# Redesigning a minibinder against 4'-phosphopantetheinyl transferase

The target was the 4'-phosphopantetheinyl transferase of *Stackebrandtia albiflava*.

Target sequence: MLSAMSTPIPLGECHVWSASPRPLPGVERWLAPEEGERRAAYRRDADRDRFTVGCVVTRVVLAAHLGVSPGEVPLRRDCRCGRPHGRPRLTVPGPCVSVSHSGGLVLVAVSTAGEVGVDVQECTPDPGVPVEAVMSAREAAGFRMTPPRARTAGFYTVWARKEAVLKATGDGLTVPMPHAEVTRPDRAAGVLRLAHRPDLPVGLWDLPVPPGYAGAVALLRPTPVPVEMRDADALLDRYVTPAG

Starting binder sequence: MKSAFEKIRGKNAIAEFLKLAEKKGVDVSDLIDIDTDDFDSKDSDAQEEIREKYPDLVKEIEELVEEM

Structure prediction before any mutation:
Amino acid sequence: MLSAMSTPIPLGECHVWSASPRPLPGVERWLAPEEGERRAAYRRDADRDRFTVGCVVTRVVLAAHLGVSPGEVPLRRDCRCGRPHGRPRLTVPGPCVSVSHSGGLVLVAVSTAGEVGVDVQECTPDPGVPVEAVMSAREAAGFRMTPPRARTAGFYTVWARKEAVLKATGDGLTVPMPHAEVTRPDRAAGVLRLAHRPDLPVGLWDLPVPPGYAGAVALLRPTPVPVEMRDADALLDRYVTPAG
Amino acid sequence: MKSAFEKIRGKNAIAEFLKLAEKKGVDVSDLIDIDTDDFDSKDSDAQEEIREKYPDLVKEIEELVEEM
């Protein structure tokens, strides 16, 4: 007998789920052994809560899509390093996923519209890094036109856009951020150049995140689709936290 | 500045790590698939494993990053 009715996400959609990090009692029962090991390895509660919320939201959303329990979702995080350090992927047909967390936000993108990358950055007053670590010379020249009061938010806007792109392409840590050129922060999000993959079509959108954050999502597809924000705190309340 | 160090400097350190590994003939292709969110955490298990697998390269990169 099938365990539950599925509610599949229609093809061609991109949903971005937003949650706050928090302790989730009892969710260990849903984590794969390697997820449990990674969760246990975090020394700081804040880092652990962000990671755990990301895992649980991913599993709950995919579980609803597949019609299984969150613990039954066949996720792997394969990595050439031999350890489960890779991005989460289903081992069966289904949506692509991307997870990002920063500060008080966790984002989980779930896409039936192609490979997806999502990124969120808390906009701290001093990023502690030079513009040249993030931006190409062309981008930096345009960025200098940003008014001083908007520079911190603008810097993180560019950062989040580039991270989303590099996640979607699967280039991860091996492609420097300046090689993925994006529109300047006062313009609609878009990819201008991918030096190592010049013909790859990548759609890019800013996300409506709270003040003090920058968020972006990218999709490997030639045509735009609507990006829909979803409330993962409400989702978690239904599946994890009993009514009090 | 040290609070943001590993998020951006970690990525720059990896780029320098890959350059150094290539120069020394050390194969580190096993790092290509690492999820950036997992790596950028200060308590990242992936960072600790890299320190265990490639201690000489990591030491050299940490010295380079500290000079910046």

All structures and outcomes here were predicted rather than measured, and real binding may differ.

## Trial 1: S29Q/I34T

The double swap S29Q/I34T scored below the starting design. In the binder's long loop, Ser29 had only grazed target Arg80, while Ile34 had rested against target Leu173. The variant could not be placed reliably. A smaller, polar threonine may have suited the leucine poorly, but neither swap was tested separately.

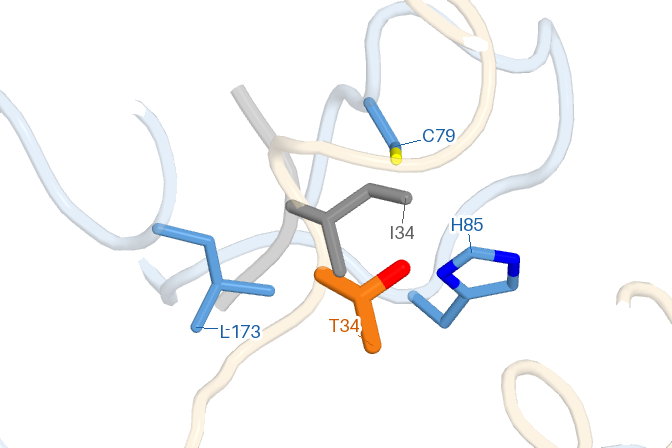
The I34T swap, with the old side chain gray, the new one orange, and target Cys79, His85 and Leu173 blue. Dashes in these pictures mark polar contacts in a single prediction; only those that persist from model to model count as bonds in the text.

## Trial 2: A46G

A46G came out ahead in the prediction and became the working design. Ala46, in the binder's third helix, had leaned on target His85, whereas glycine made no lasting contact. The binder shifted: its Arg9 gained hydrogen bonds to target Ser102 and Gln121, while some packing against target Arg80 and Thr174 disappeared. The benefit probably came from this repositioning.

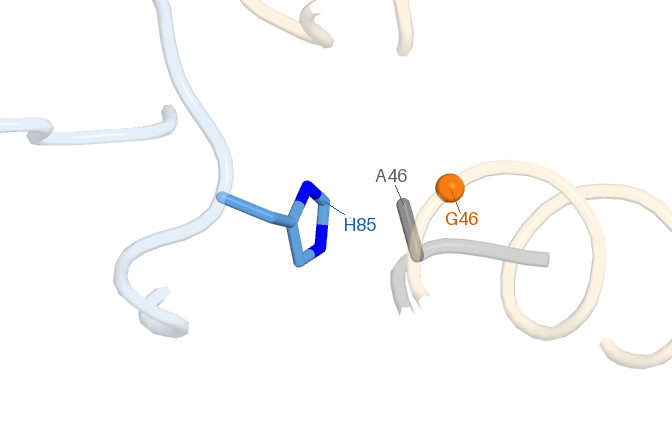
The A46G swap beside target His85.

## Trial 3: K11R

K11R was predicted to weaken binding greatly. Lys11, in the binder's second helix, had donated a hydrogen bond to the backbone of target His101. Arginine preserved the charge, but its broader tip may have been hard to accommodate in this sequence. With no dependable model of the complex, the cause remained uncertain.

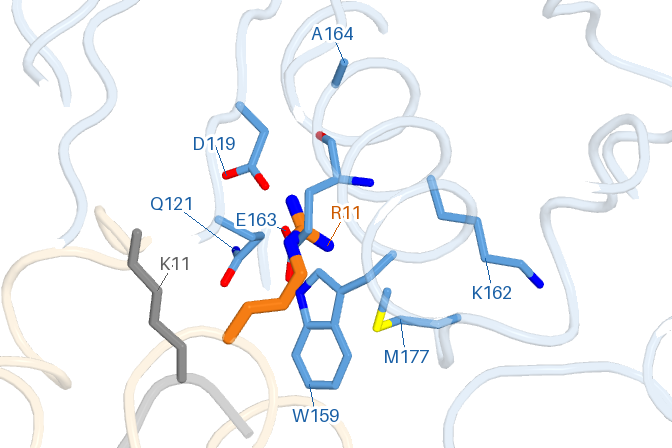
K11R laid onto the earlier design's pose, among target Asp119, Gln121, Trp159 and Glu163.

## Trial 4: I34Y/D35E

With I34Y/D35E, the binder fell far behind the working design in the prediction. Its Ile34 had touched target His85 and Leu173, and its Asp35 had made a backbone-to-backbone hydrogen bond with that histidine. Enlarging both neighbours may have disturbed the loop's fit, although no trustworthy placement emerged to show how.

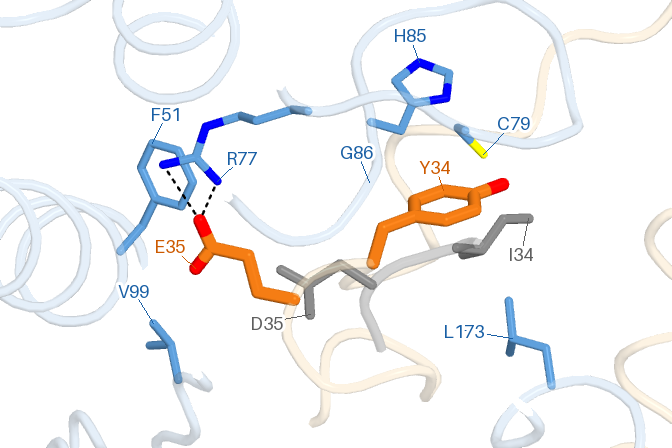
I34Y/D35E near target Cys79, His85, Gly86, Val99 and Leu173.

## Trial 5: K11R/E16L

K11R/E16L gave a far better predicted binder, and both swaps were carried forward. Binder Arg11 kept the hydrogen bond to the target's His101 backbone, adding another to its Val120 backbone and a salt bridge to its Asp119. Further along the second helix, Glu16 had lain against target Val129, Pro130 and Ala133; leucine packed against the valine and proline.

Since K11R alone had scored far below the same working design, the leucine made the difference between the two variants. Removing a charge from a nonpolar patch plausibly let the helix settle where arginine could be useful. E16L was not tried alone.

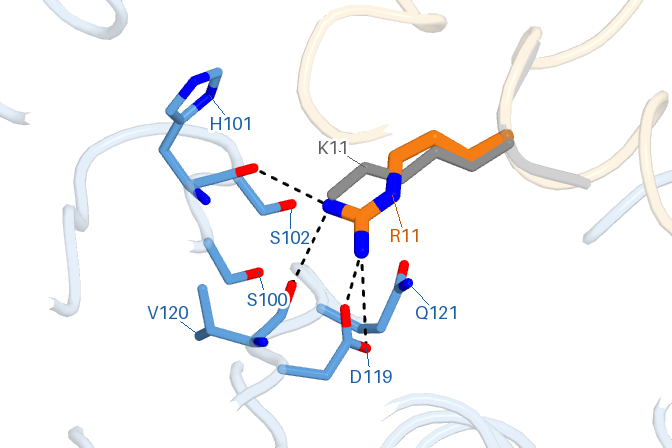
K11R among target His101, Asp119, Val120 and Gln121.

## Trial 6: K19M

K19M was superior by the score and joined the working design. On the binder's second helix, Lys19 had scarcely reached target Glu132, whereas methionine nestled against target Pro130 and Ala133. Covering more of this nonpolar patch seemed worth more than a marginal approach between opposite charges. Binder Arg11 also gained packing against target Gln121 and Trp159, though it lost its bond to target His101.

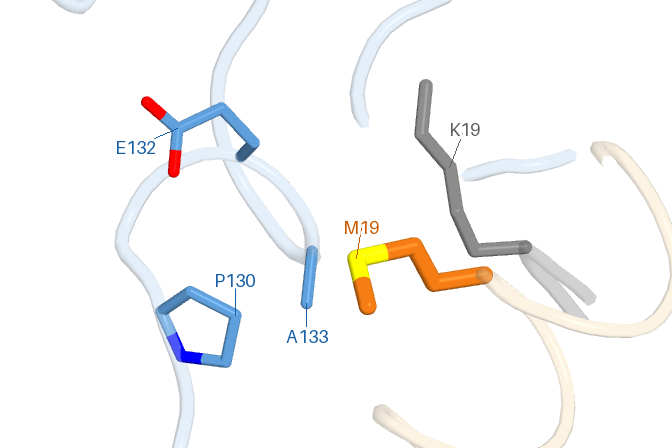
K19M beside target Pro130, Glu132 and Ala133.

## Trial 7: I34Y/D35E

Repeated on the updated working design, I34Y/D35E scored below it. Binder Tyr34 exchanged isoleucine's contact with target Leu173 for packing against target Cys81 and His85, hydrogen-bonding to the latter. Binder Glu35 merely touched target Lys167, losing aspartate's salt bridge to it and the backbone bond to target His85. The tyrosine's new contacts apparently did not offset these losses.

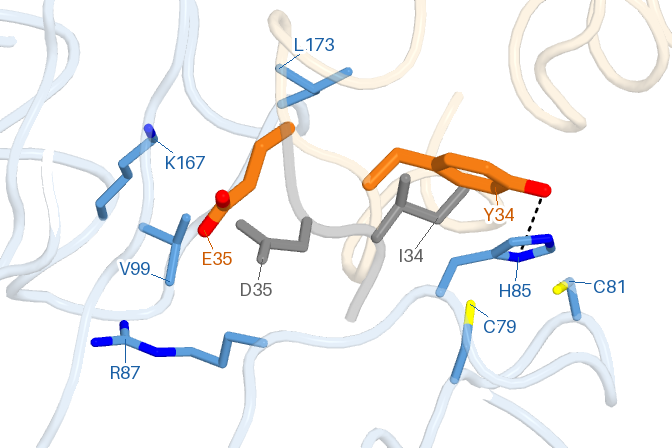
I34Y/D35E with target Cys81, His85, Lys167 and Leu173.

## Trial 8: F39K/E49Q

F39K/E49Q scored about level with the working design and was not kept. In the binder's loop, Phe39 had rested on target Leu173; lysine instead formed salt bridges with target Asp119 and Glu163, while binder Arg11 lost its own bridge to that aspartate. In the third helix, Gln49 gave up glutamate's salt bridge to target Arg83 and hydrogen-bonded to target His85. Gains and losses may have cancelled.

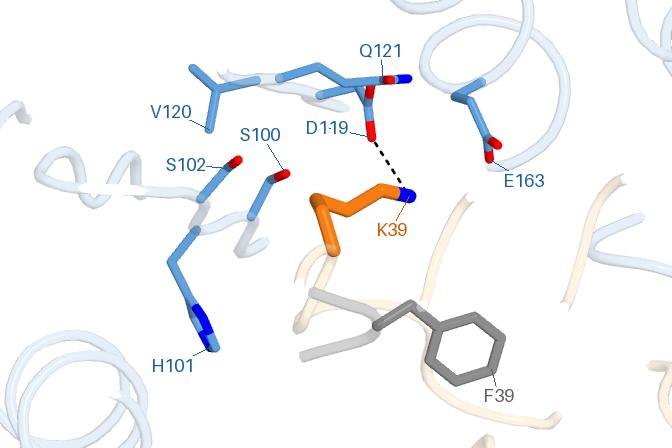
F39K among target His101, Ser102, Asp119 and Glu163.

## Trial 9: K2E/E22D

Predicted binding was essentially unchanged by K2E/E22D, so the working design stood. Position 2, in the binder's first helix, made no persistent target contact with either charge. In the second helix, the shorter Asp22 stayed against target Pro176 but lost glutamate's hydrogen bond to target His179, suggesting that this bond contributed little.

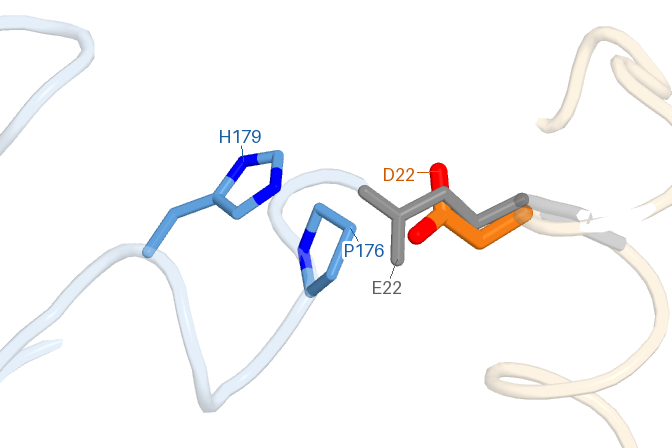
E22D beside target Pro176 and His179.

## Trial 10: D35E

On its own, D35E was a much poorer predicted binder. Glutamate retained the salt bridge with target Lys167 and the contact with target Arg87, but lost the backbone hydrogen bond to target His85 and the packing against target Gly86. Charge alone was evidently insufficient: the extra methylene probably pushed the binder's loop out of register.

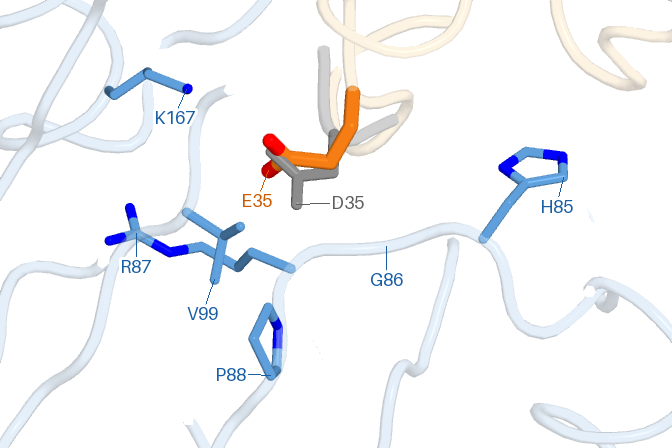
D35E with target His85, Gly86, Arg87 and Lys167.

## Trial 11: D40E

The loop swap D40E came out far behind in the prediction. Glutamate kept aspartate's hydrogen bond to target Ser102 and also touched target His101, so the local contacts did not explain the drop. Elsewhere, binder Asp35 and Asp37 lost their salt bridges to target Lys167 and Arg38 respectively, hinting at a disturbance spread along the loop.

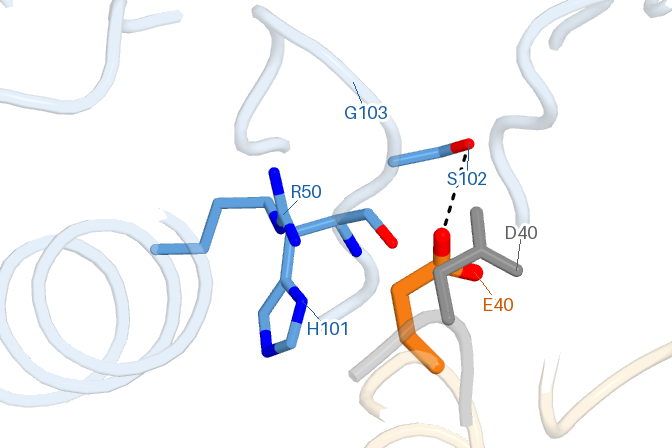
D40E near target Arg50, His101, Ser102 and Gly103.

## Trial 12: I34Y

I34Y alone was inferior to the working design by the score. Tyrosine kept the contact with target Leu173 and also reached target Cys79, Cys81 and His85. However, binder Asp37 lost its salt bridge to target Arg38 and its backbone pairing with target His101. Accommodating the ring may have cost more further along the loop than it gained locally.

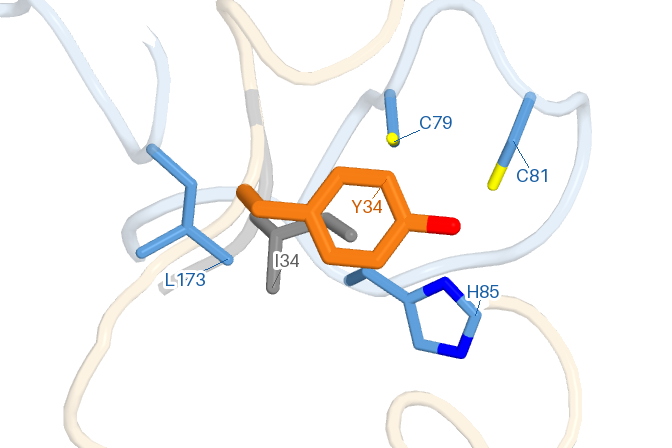
I34Y among target Cys79, Cys81, His85 and Leu173.

## Trial 13: D37E

D37E was predicted to weaken binding. In the binder's loop, Asp37 had formed a salt bridge with target Arg38 and paired its backbone with that of target His101. Glutamate bridged to target Lys167 instead and approached the negative target Asp119, while binder Asp35 lost its bridge to that lysine. The longer side chain seemed to take a neighbour's partner and invite repulsion.

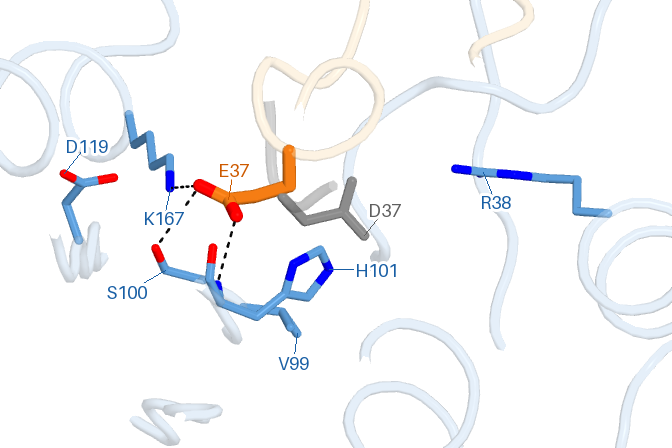
D37E with target Arg38, His101, Asp119 and Lys167.

## Trial 14: N12E

N12E roughly tied with the working design in the prediction and was not adopted. In the binder's second helix, both side chains lay against target Val129 and Trp159. Asparagine's hydrogen bond to the backbone of target Pro127 gave way to one between glutamate and target Tyr156, apparently an even trade.

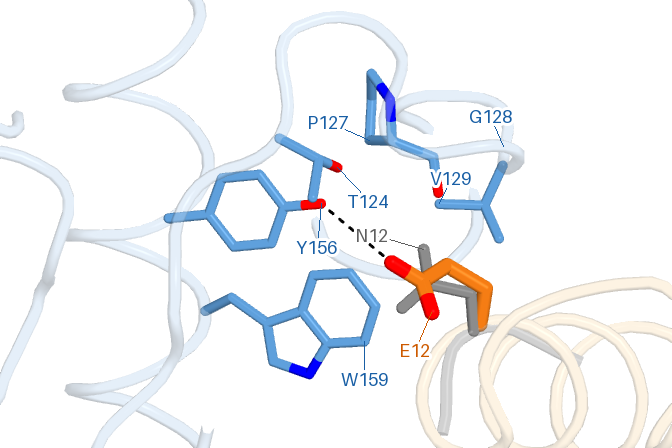
N12E among target Pro127, Val129, Tyr156 and Trp159.

## Trial 15: T36L

T36L scored far below the working design. Leucine touched target Leu173 as threonine had, but its loop neighbours rearranged: binder Ile34 left that target leucine, and binder Asp35 no longer packed against target Gly86 and Arg87. The greater bulk, or the loss of threonine's branching near the backbone, may have reshaped the loop.

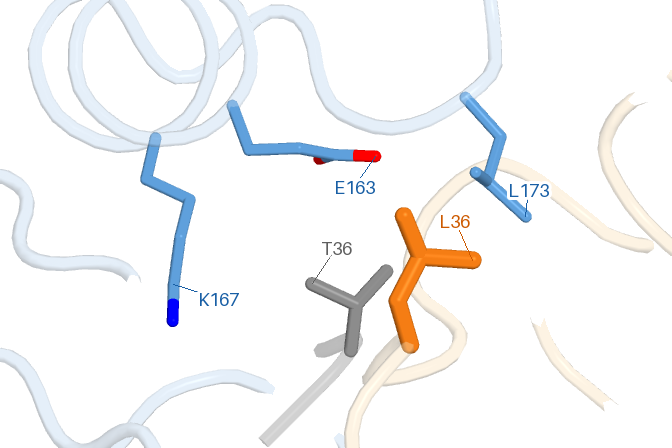
T36L near target Glu163, Lys167 and Leu173.

## The final design and what the target wants

The best design was that of trial 6, which carried K11R/E16L/K19M/A46G. It was a far better predicted binder than the start, with a confidently modelled interface.

Final binder sequence: MKSAFEKIRGRNAIALFLMLAEKKGVDVSDLIDIDTDDFDSKDSDGQEEIREKYPDLVKEIEELVEEM

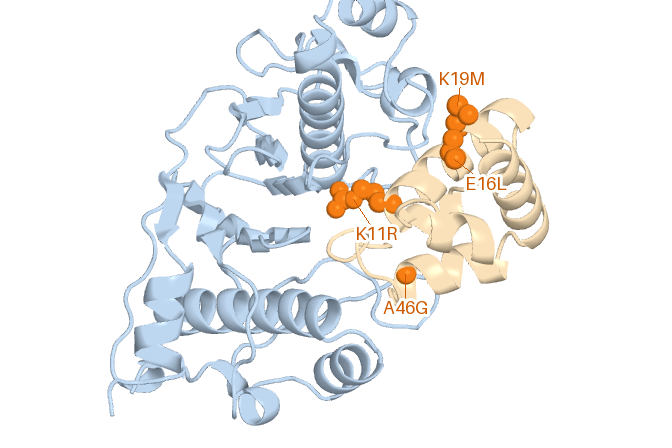
The final complex, with the target pale blue, the binder pale orange and the side chains changed from the start as orange spheres.

The predictions favored nonpolar side chains at binder positions 16 and 19, facing the target patch of Val129, Pro130 and Ala133. Arginine at binder position 11, paired with target Asp119, was favored only when Leu16 accompanied it on the helix. Glycine was preferred to alanine at position 46.

In the binder's loop, the predictions favored keeping Ile34 and Thr36 against target Leu173, with short aspartates at positions 35, 37 and 40 meeting target Lys167, Arg38 and Ser102 respectively. Every enlargement tried at these five positions scored below the working design, even when it preserved charge or added contacts, making extra bulk there the main thing to avoid. The swaps tried at binder positions 2, 12, 22, 39 and 49, mostly in pairs, were tolerated without predicted gain.